Recognition of a phage tail protein by a helical minibinder

This site on a phage tail protein from Pseudomonadota poses a problem of mixed chemistry. Phenylalanine, histidine and proline rings lie among arginines and acidic residues, so a partner must cover nonpolar surface while leaving charged groups either paired or in contact with water. The partner here is a helical minibinder of 67 residues. All structures and binding effects described are model predictions, and none is an experimental finding.

Target sequence: MNYARIDGGKVVEIILPATDEDGADIAIERRFHPDFVATLVPIPAGQEVATGDTWSEADGFEPPPPPPAPTADHVKATRDALLAEATLRIAPLQDAADLDDATAAETALLKLWKQYRVALSRIEQQAGFPGAVVWPTVVS

Starting binder sequence: SEERQIEAGRELFRRIFEELKSDPDAAEEALDEAAREILKNKRLTSEVREAIYALYLEFLDLVDALR

Backbone model:
């Protein structure tokens, strides 16, 4: 018998069965303190339950709801954080280039980071903004 | 580590048993309180909780054997 541990209406853990030395199932009440057992719900045989699913007595186990679509404010905040990080990465590479001291690898990386930062600055111009933004990627 | 958490619980239960075995009712009460205090820690994994509870039951059996 599998058990789901419920916290705040959500499945936070799956507890697998245990057996004794003779291969007999150990009752859940013999494995855990009663206070912990009180947070457990038995999973019906054959039912797929994963962490993140919801539980209520009315609805049983349900898949998690889809996350809400991002708002324009959320997308812009994420973009601004990424711009700040890109700027930190660009600054020393740009300094090396300005001093005629950049290696070929630094020059290439500088260009890639700048292309990334430009794509971020244009995030609001995407047809899918804000709910279906395609985030640019940077070479690591 | 998980092993250290389990061993710390074992050592506490062992000490309670040795110090209180002449008074099984007091030993049982102290074991119950110690188990409850350890298992309030929400950061324990279920594996550690299970092991500590098994140890608690072993020491309860030892106390019951002294009655």
């Amino acid at each position: 018998m599998n058990y789901a541990r419920i916290d705040g209406g959500k499945v936070v853990e799956i507890i697998l069965p245990a057996t004794d030395e003779d291969g007999a199932d150990i009752a859940i009440e013999r494995r855990f303190h009663p206070d912990f057992v009180a947070t457990l719900v038995p999973i019906p045989a054959g039912q797929e339950v994963a962490t993140g699913d919801t539980w209520s007595e009315a609805d049983g186990f349900e898949p998690p709801p889809p996350p809400p679509a991002p708002t324009a404010d959320h997308v812009k905040a994420t973009r601004d954080a990424l711009l700040a990080e890109a700027t930190l990465r660009i600054a020393p590479l740009q300094d090396a280039a300005d001093l005629d001291d950049a290696t070929a690898a630094e020059t290439a990386l500088l260009k890639l980071w700048k292309q990334y930062r430009v794509a971020l600055s244009r995030i609001e111009q995407q047809a899918g903004f804000p709910g279906a933004v395609v985030w640019p990627t940077v070479v690591s | 580590s998980e092993e250290r958490q389990i061993e710390a619980g074992r050592e506490l239960f062992r000490r309670i048993f040795e110090e209180l075995k002449s008074d099984p009712d007091a030993a049982e009460e102290a074991l119950d309180e110690a188990a409850r205090e350890i298992l309030k820690n929400k950061r324990l994994t279920s594996e550690v909780r299970e092991a500590i509870y098994a140890l608690y039951l072993e020491f309860l059996d030892l106390v019951d054997a002294l009655r």

In the starting model, the binder's third helix supplies most of the interface, lying against target residues Arg30 to Pro34 and Phe36. On this helix, Ser46 forms a hydrogen bond with Glu13 in a target strand, and Glu47 sits near the same carboxylate. The binder's second helix reaches target His33. Each mutant is made from, and compared with, the best design so far, called the incumbent.

(1) The mutation p.Leu57Asp puts a short acid in place of a third-helix leucine that grazes target Arg30. In the prediction, this mutant looks like a step backward, and the starting design stays. No reliable bound arrangement emerges. Although aspartate could in principle pair with arginine, a nonpolar side chain may suit this spot better, and aspartate is also a poor helix former.

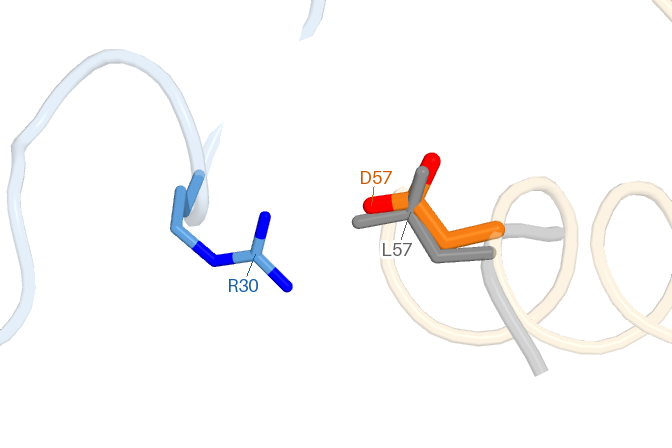
The site of p.Leu57Asp beside target Arg30, with the old side chain in gray, the new one in orange and the target in blue. These views use one predicted model apiece and draw its polar contacts as dashes; the text follows the consensus of the predictions, so the two can differ.

(2) In p.Arg49Lys, a third-helix arginine resting against target Phe36 becomes another long cation. Relative to the incumbent, the change is predicted to benefit binding, and it is carried forward. Lys49 keeps the Phe36 contact, while binder Arg36 now meets target His33. The smaller charged group may let the helices settle more comfortably against the target.

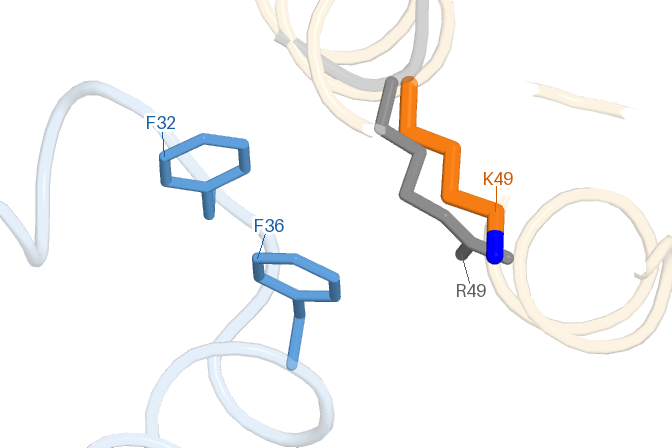
The mutation p.Arg49Lys, with target Phe32 and Phe36.

(3) Binder Glu50, on the third helix, lies against target Arg31 and Phe32 and forms a salt bridge with that arginine; p.Glu50Asp shortens it by one methylene. Computed against the incumbent, the outcome is strongly negative for binding, and Glu50 stays. The mutant cannot be placed with confidence. Charge alone appears insufficient, perhaps because the shorter chain holds its carboxylate where it loses water without pairing well.

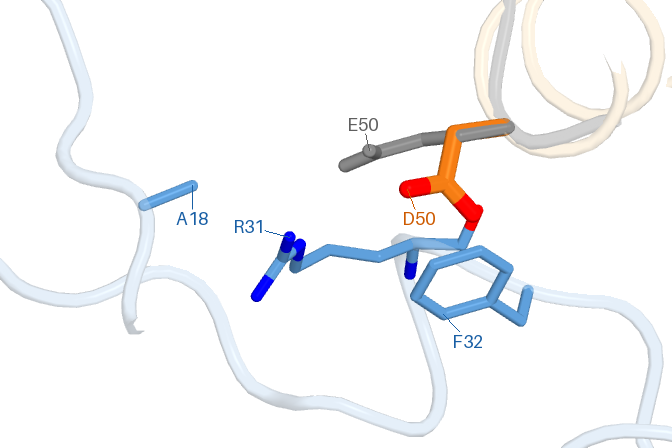
The p.Glu50Asp mutant laid onto the incumbent's pose, with target Ala18, Arg31 and Phe32.

(4) The mutation p.Glu50Met offers target Arg31 and Phe32 a flexible, uncharged chain of roughly the glutamate's length. As modelled, it looks like a large step backward and is set aside. No well-defined complex results. Methionine can neither form the salt bridge nor supply a good hydrogen bond, which suggests that length and packing are not enough here.

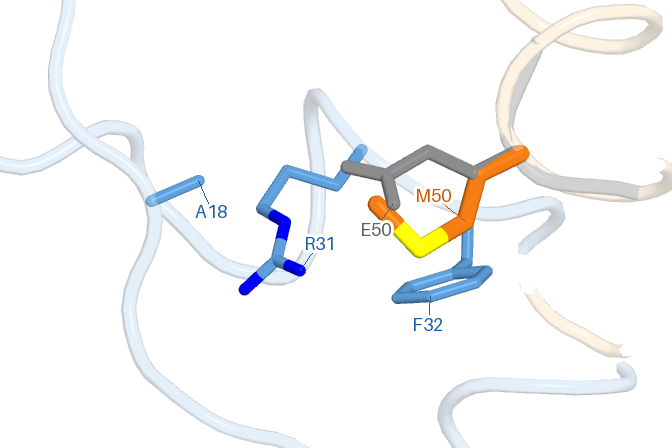
The p.Glu50Met mutant superimposed on the incumbent's pose, near target Ala18, Arg31 and Phe32.

(5) The mutation p.Tyr53Phe removes the hydroxyl from a third-helix ring that covers target Arg31, Phe32, His33 and Pro34. It is expected to be beneficial for binding, and the mutant becomes the incumbent. Phe53 retains those partners and also reaches target Arg30, while binder Asp32 gains a hydrogen bond to target His33. The ring probably seats better without a hydroxyl that needs room and a polar partner.

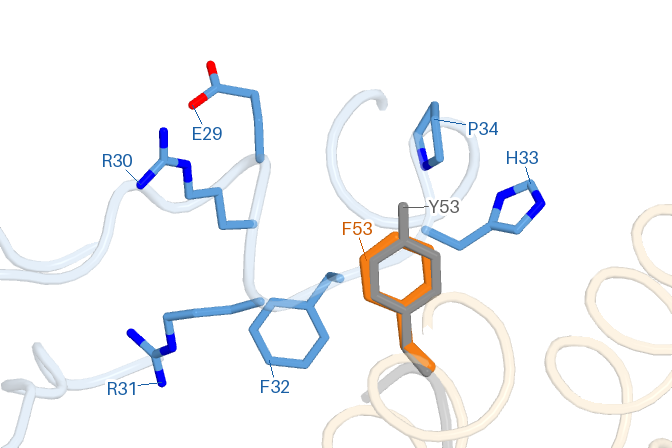
The mutation p.Tyr53Phe against the target segment from Glu29 to Pro34.

(6) The binder's Glu29, on the second helix, has no lasting contact with the target, and p.Glu29Ala trims it to a methyl group. The computed outcome is essentially flat for binding, so the incumbent stands. Alanine likewise finds no steady partner, as befits a position outside the interface.

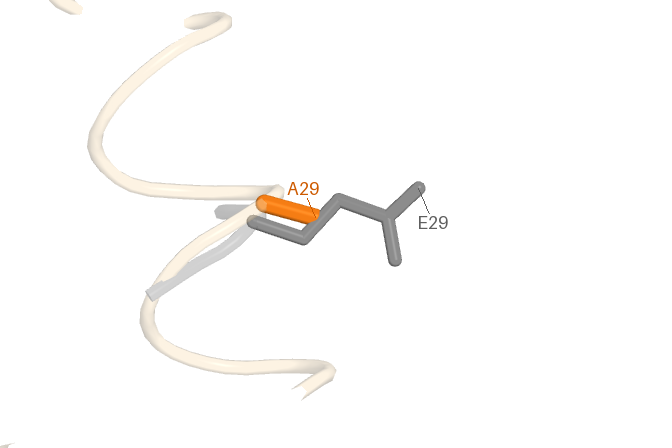
The binder mutation p.Glu29Ala, with no target residue near enough to be drawn.

(7) With p.Phe53Trp, the binder ring spanning target Arg30 to Pro34 grows into an indole. The mutant looks like a major setback in the prediction, and Phe53 is retained. The model finds no convincing way to dock it. A plausible reading is that this stretch of target accommodates a phenyl ring but lacks room for a fused ring system.

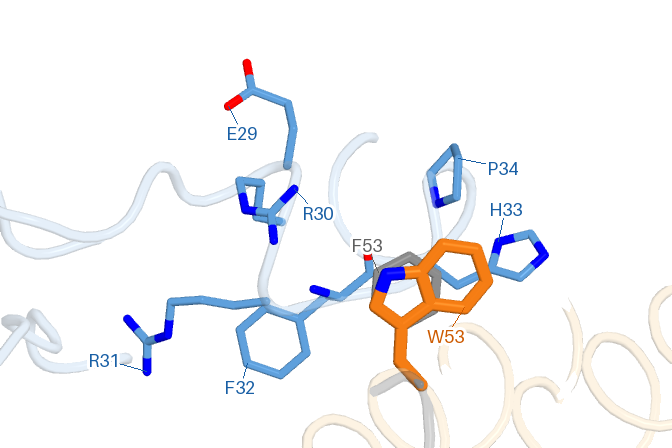
The mutation p.Phe53Trp, with target residues Glu29 to Pro34.

(8) The mutation p.Asp32His replaces the second-helix aspartate that hydrogen bonds to target His33. It is predicted to be highly detrimental to binding and is not kept. The bound geometry becomes uncertain. A compact carboxylate readily accepts a hydrogen bond from histidine, whereas a second imidazole may be too bulky or wrongly oriented.

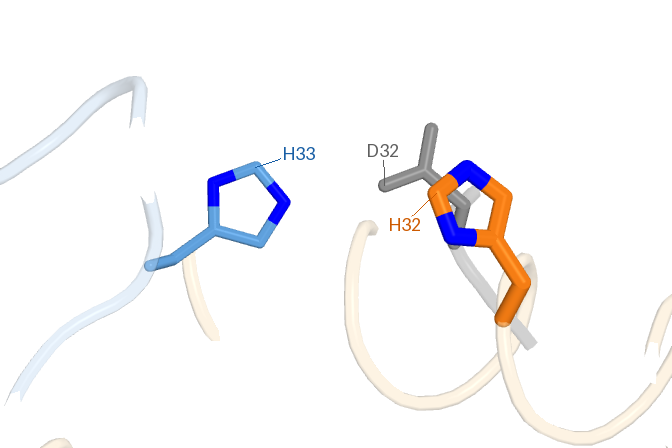
The binder mutation p.Asp32His beside target His33.

(9) In p.Glu50Leu, a branched hydrocarbon replaces the glutamate that pairs with target Arg31 and touches Phe32. Computed against the incumbent, the result is sharply negative for binding, and the glutamate remains. No dependable pose is obtained. Leucine favors helices, so the likelier fault is a bulky nonpolar group facing the polar atoms of Arg31.

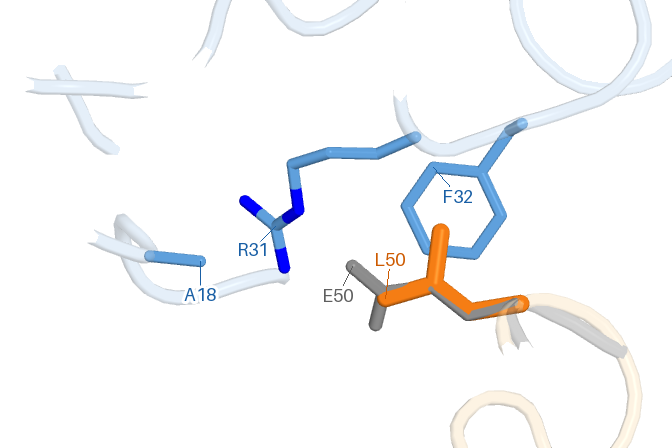
The p.Glu50Leu mutant overlaid on the incumbent's pose, with target Ala18, Arg31 and Phe32.

(10) The mutation p.Phe53Val exchanges the ring lying across target Arg30 to Pro34 for a small, branched side chain. In the model this looks like a long step backward, and the incumbent is unchanged. The binder's placement is left unresolved. Valine is nonpolar but presumably too short to cover the same surface, and its branching near the backbone suits helices poorly.

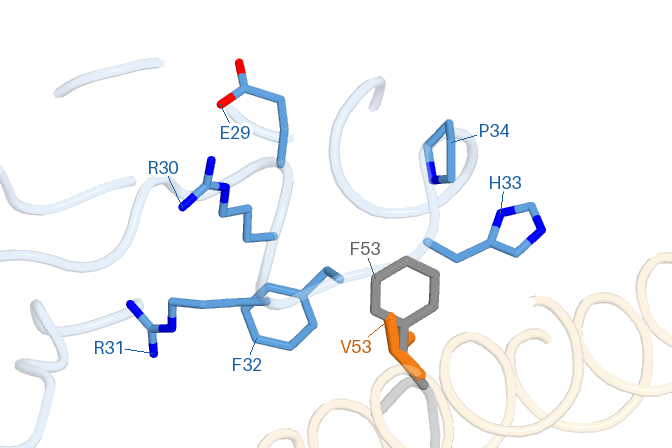
The p.Phe53Val mutant laid onto the incumbent's pose, with target residues Glu29 to Pro34.

(11) The mutation p.Glu50Ser puts a small alcohol where glutamate contacts target Phe32 and makes its salt bridge to Arg31. It is predicted to be about neutral for binding, and the incumbent keeps Glu50. Ser50 still touches Phe32 and forms a hydrogen bond to the backbone of Arg31. The salt bridge thus appears replaceable, provided another well-placed polar interaction stands in for it.

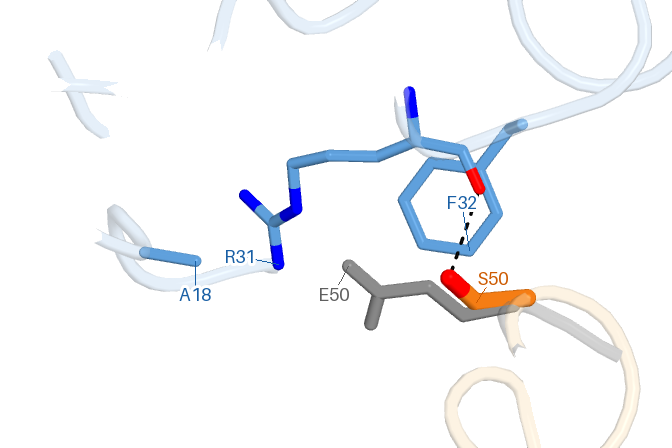
The mutation p.Glu50Ser, with target Ala18, Arg31 and Phe32.

(12) The mutation p.Glu50Met recurs, now in a binder carrying Phe53, and again removes the acid that lies against target Arg31 and Phe32. The computed outcome is heavily negative for binding, and the mutant is dropped. Once more no trustworthy complex appears, suggesting that methionine is mismatched here whether binder residue 53 is tyrosine or phenylalanine.

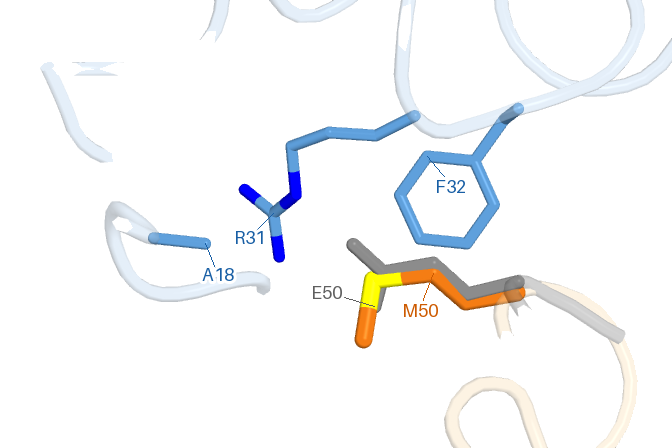
The mutation p.Glu50Met among target Ala18, Arg31 and Phe32.

(13) Binder Leu39, on the second helix, leans on target His33 and Phe36; p.Leu39Glu turns it into an acid. The mutant looks like a large improvement in predicted binding and becomes the incumbent. Glu39 lies against the same rings. Elsewhere, binder Ser46 comes against target Phe36 and binder Leu57 against target Arg30, while binder Asp32 and Arg36 lose their hold on target His33. The binder may be shifting in favor of its third helix, though the contacts of Glu39 itself do not explain the gain.

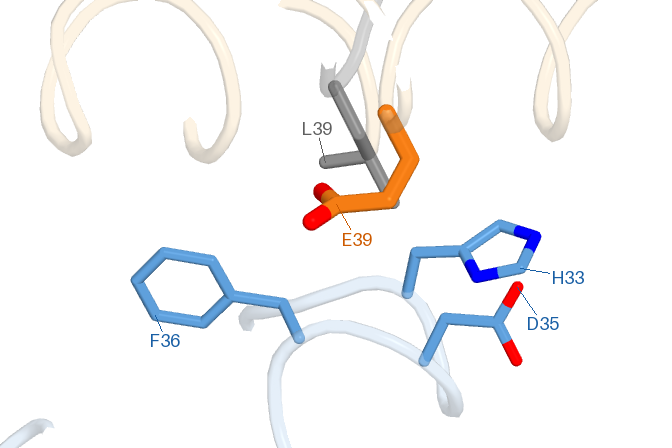
The mutation p.Leu39Glu, with target His33, Asp35 and Phe36.

(14) The mutation p.Glu39His substitutes an imidazole for the glutamate now beside target His33 and Phe36. Relative to the incumbent, it is expected to be detrimental to binding, so Glu39 stays. His39 keeps these neighbors and adds target Asp35. The contacts give no clear reason for the loss, although a rigid ring may adapt less well than a flexible chain.

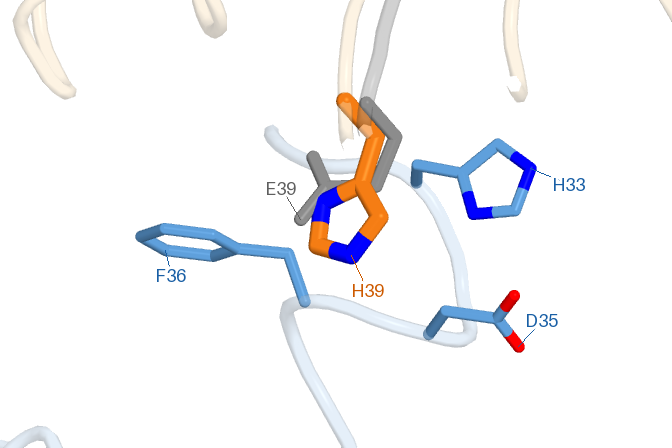
The mutation p.Glu39His near target His33, Asp35 and Phe36.

(15) Binder Arg36, on the second helix, only brushes target His33 and Asp35, and p.Arg36Tyr makes it aromatic. Computed against the incumbent, the outcome is strongly negative for binding, and arginine is kept. The model settles on no secure pose. Such light contacts hardly explain the loss, but a positive charge near Asp35 may help at a distance.

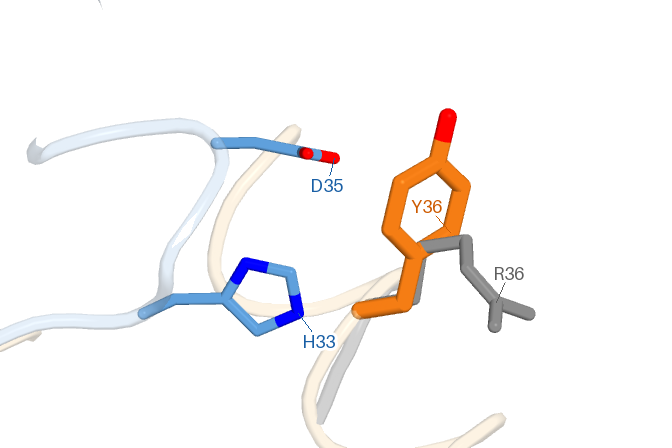
The p.Arg36Tyr mutant superimposed on the incumbent's pose, with target His33 and Asp35.

(16) The mutation p.Leu57Glu places a long acid where binder Leu57 now rests on target Arg30. In the prediction it looks like a severe step backward, and leucine stays. This is so even though Glu57 forms a salt bridge with Arg30 and binder Glu39 gains a hydrogen bond to the backbone of target Phe36. Together with the aspartate mutant, it suggests that Arg30 is better treated as a packing surface, since an ion pair may not repay the cost of shedding water.

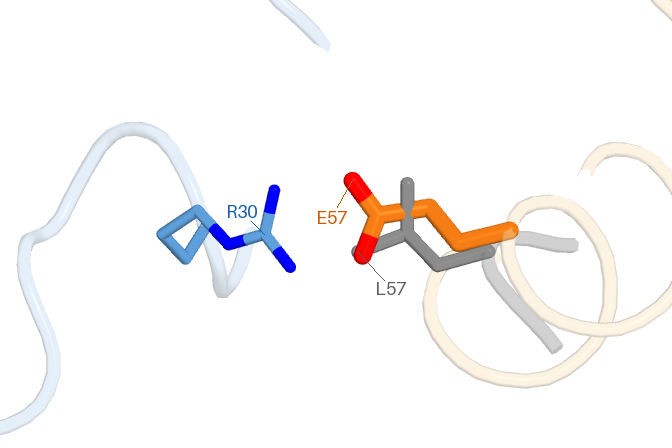
The mutation p.Leu57Glu beside target Arg30.

(17) In p.Glu39Phe, a phenyl ring replaces the glutamate lying against target His33 and Phe36. The change is predicted to be very harmful to binding and is not adopted. Phe39 leaves those rings for target Asp35, which also forms a salt bridge with binder Arg36. Binder Ser46 moves from target Phe36 to Phe32, binder Lys49 meets target Phe36, and binder Leu57 loses target Arg30. The bulky ring seems to push the interface into a less favorable alignment.

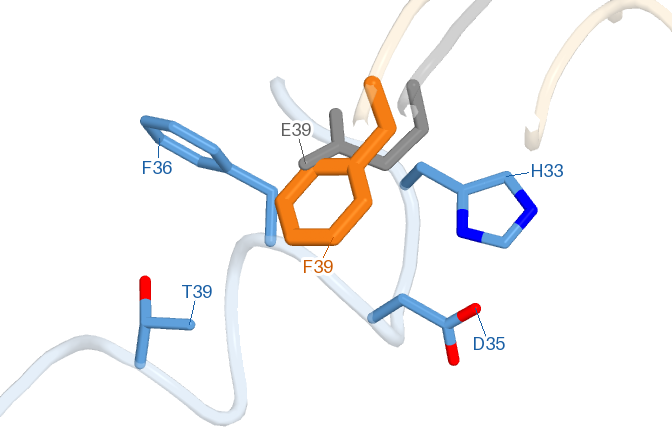
The mutation p.Glu39Phe, with target His33, Asp35, Phe36 and Thr39.

(18) The mutation p.Arg36Leu gives the binder an aliphatic side chain where arginine skims target His33 and Asp35. The computed effect on binding is strongly negative, and the incumbent holds. No credible docking is found. As tyrosine fares similarly, the loss of arginine's charge or reach is a likelier cause than the shape of either replacement.

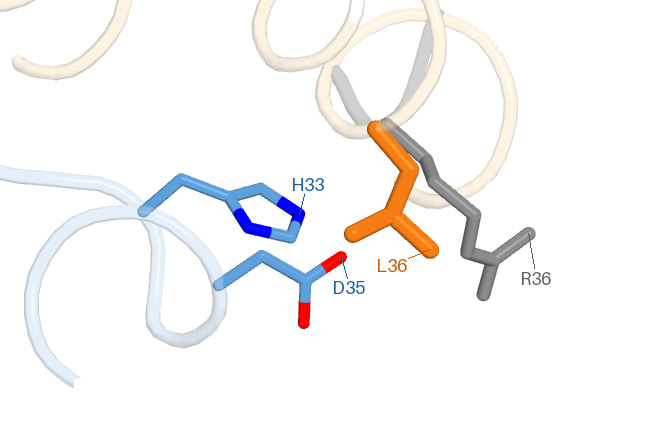
The p.Arg36Leu mutant overlaid on the incumbent's pose, with target His33 and Asp35.

(19) The mutation p.Phe53Glu puts a carboxylate in place of the ring that, in this incumbent, covers target Arg30, Arg31, Phe32 and His33. As modelled, the mutant looks like a large step backward, and Phe53 remains. The binder adopts a different pose, in which Glu53 has no persistent target contact. The nearby arginines apparently cannot compensate for the lost aromatic packing.

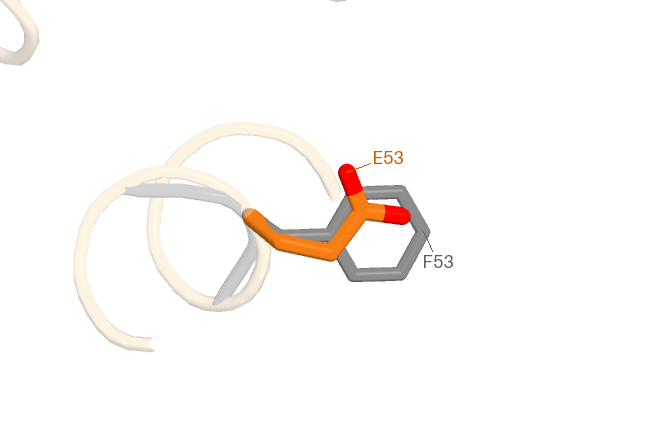
The mutation p.Phe53Glu, with the old binder laid onto the new pose and no target residue close enough to be drawn.

The best design of the series carries p.Leu39Glu, p.Arg49Lys and p.Tyr53Phe. It ranks far above the start in predicted binding, and its interface is modelled with confidence.

Final binder sequence: SEERQIEAGRELFRRIFEELKSDPDAAEEALDEAAREIEKNKRLTSEVKEAIFALYLEFLDLVDALR

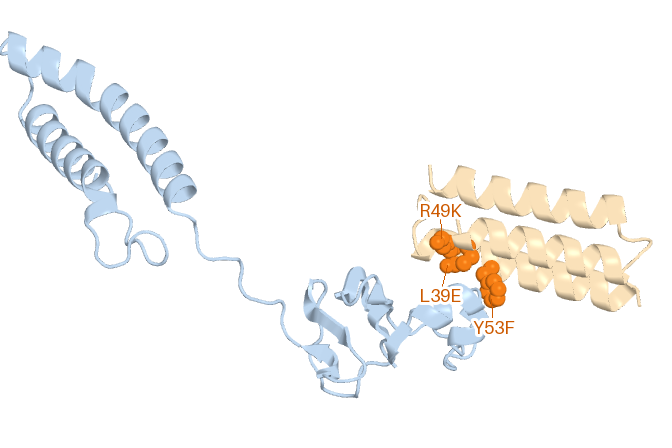
The whole final complex, with the target in pale blue, the binder in pale orange and the side chains that differ from the start as orange spheres.

The predictions favor an interface built around phenylalanine at binder position 53, lying across target Arg30 to His33. Tyrosine serves less well, and tryptophan, valine and glutamate far less. On the same helix, position 50 calls for a polar group placed to engage target Arg31, either glutamate for its side chain or serine for its backbone; aspartate, methionine and leucine are to be avoided. Position 57 does better with leucine against target Arg30 than with either acid, and position 49 with lysine than with arginine. Binder Ser46, which is never varied, links target Glu13 and Phe36.

On the binder's second helix, the predictions favor glutamate at position 39, against target His33 and Phe36, over leucine, histidine or phenylalanine. They also favor keeping binder Arg36 and avoiding histidine in place of binder Asp32, although neither residue makes a firm contact in the final model. Across this site, a new salt bridge or an added neighbor is a poor trade in predicted binding when it costs the packing of the third helix.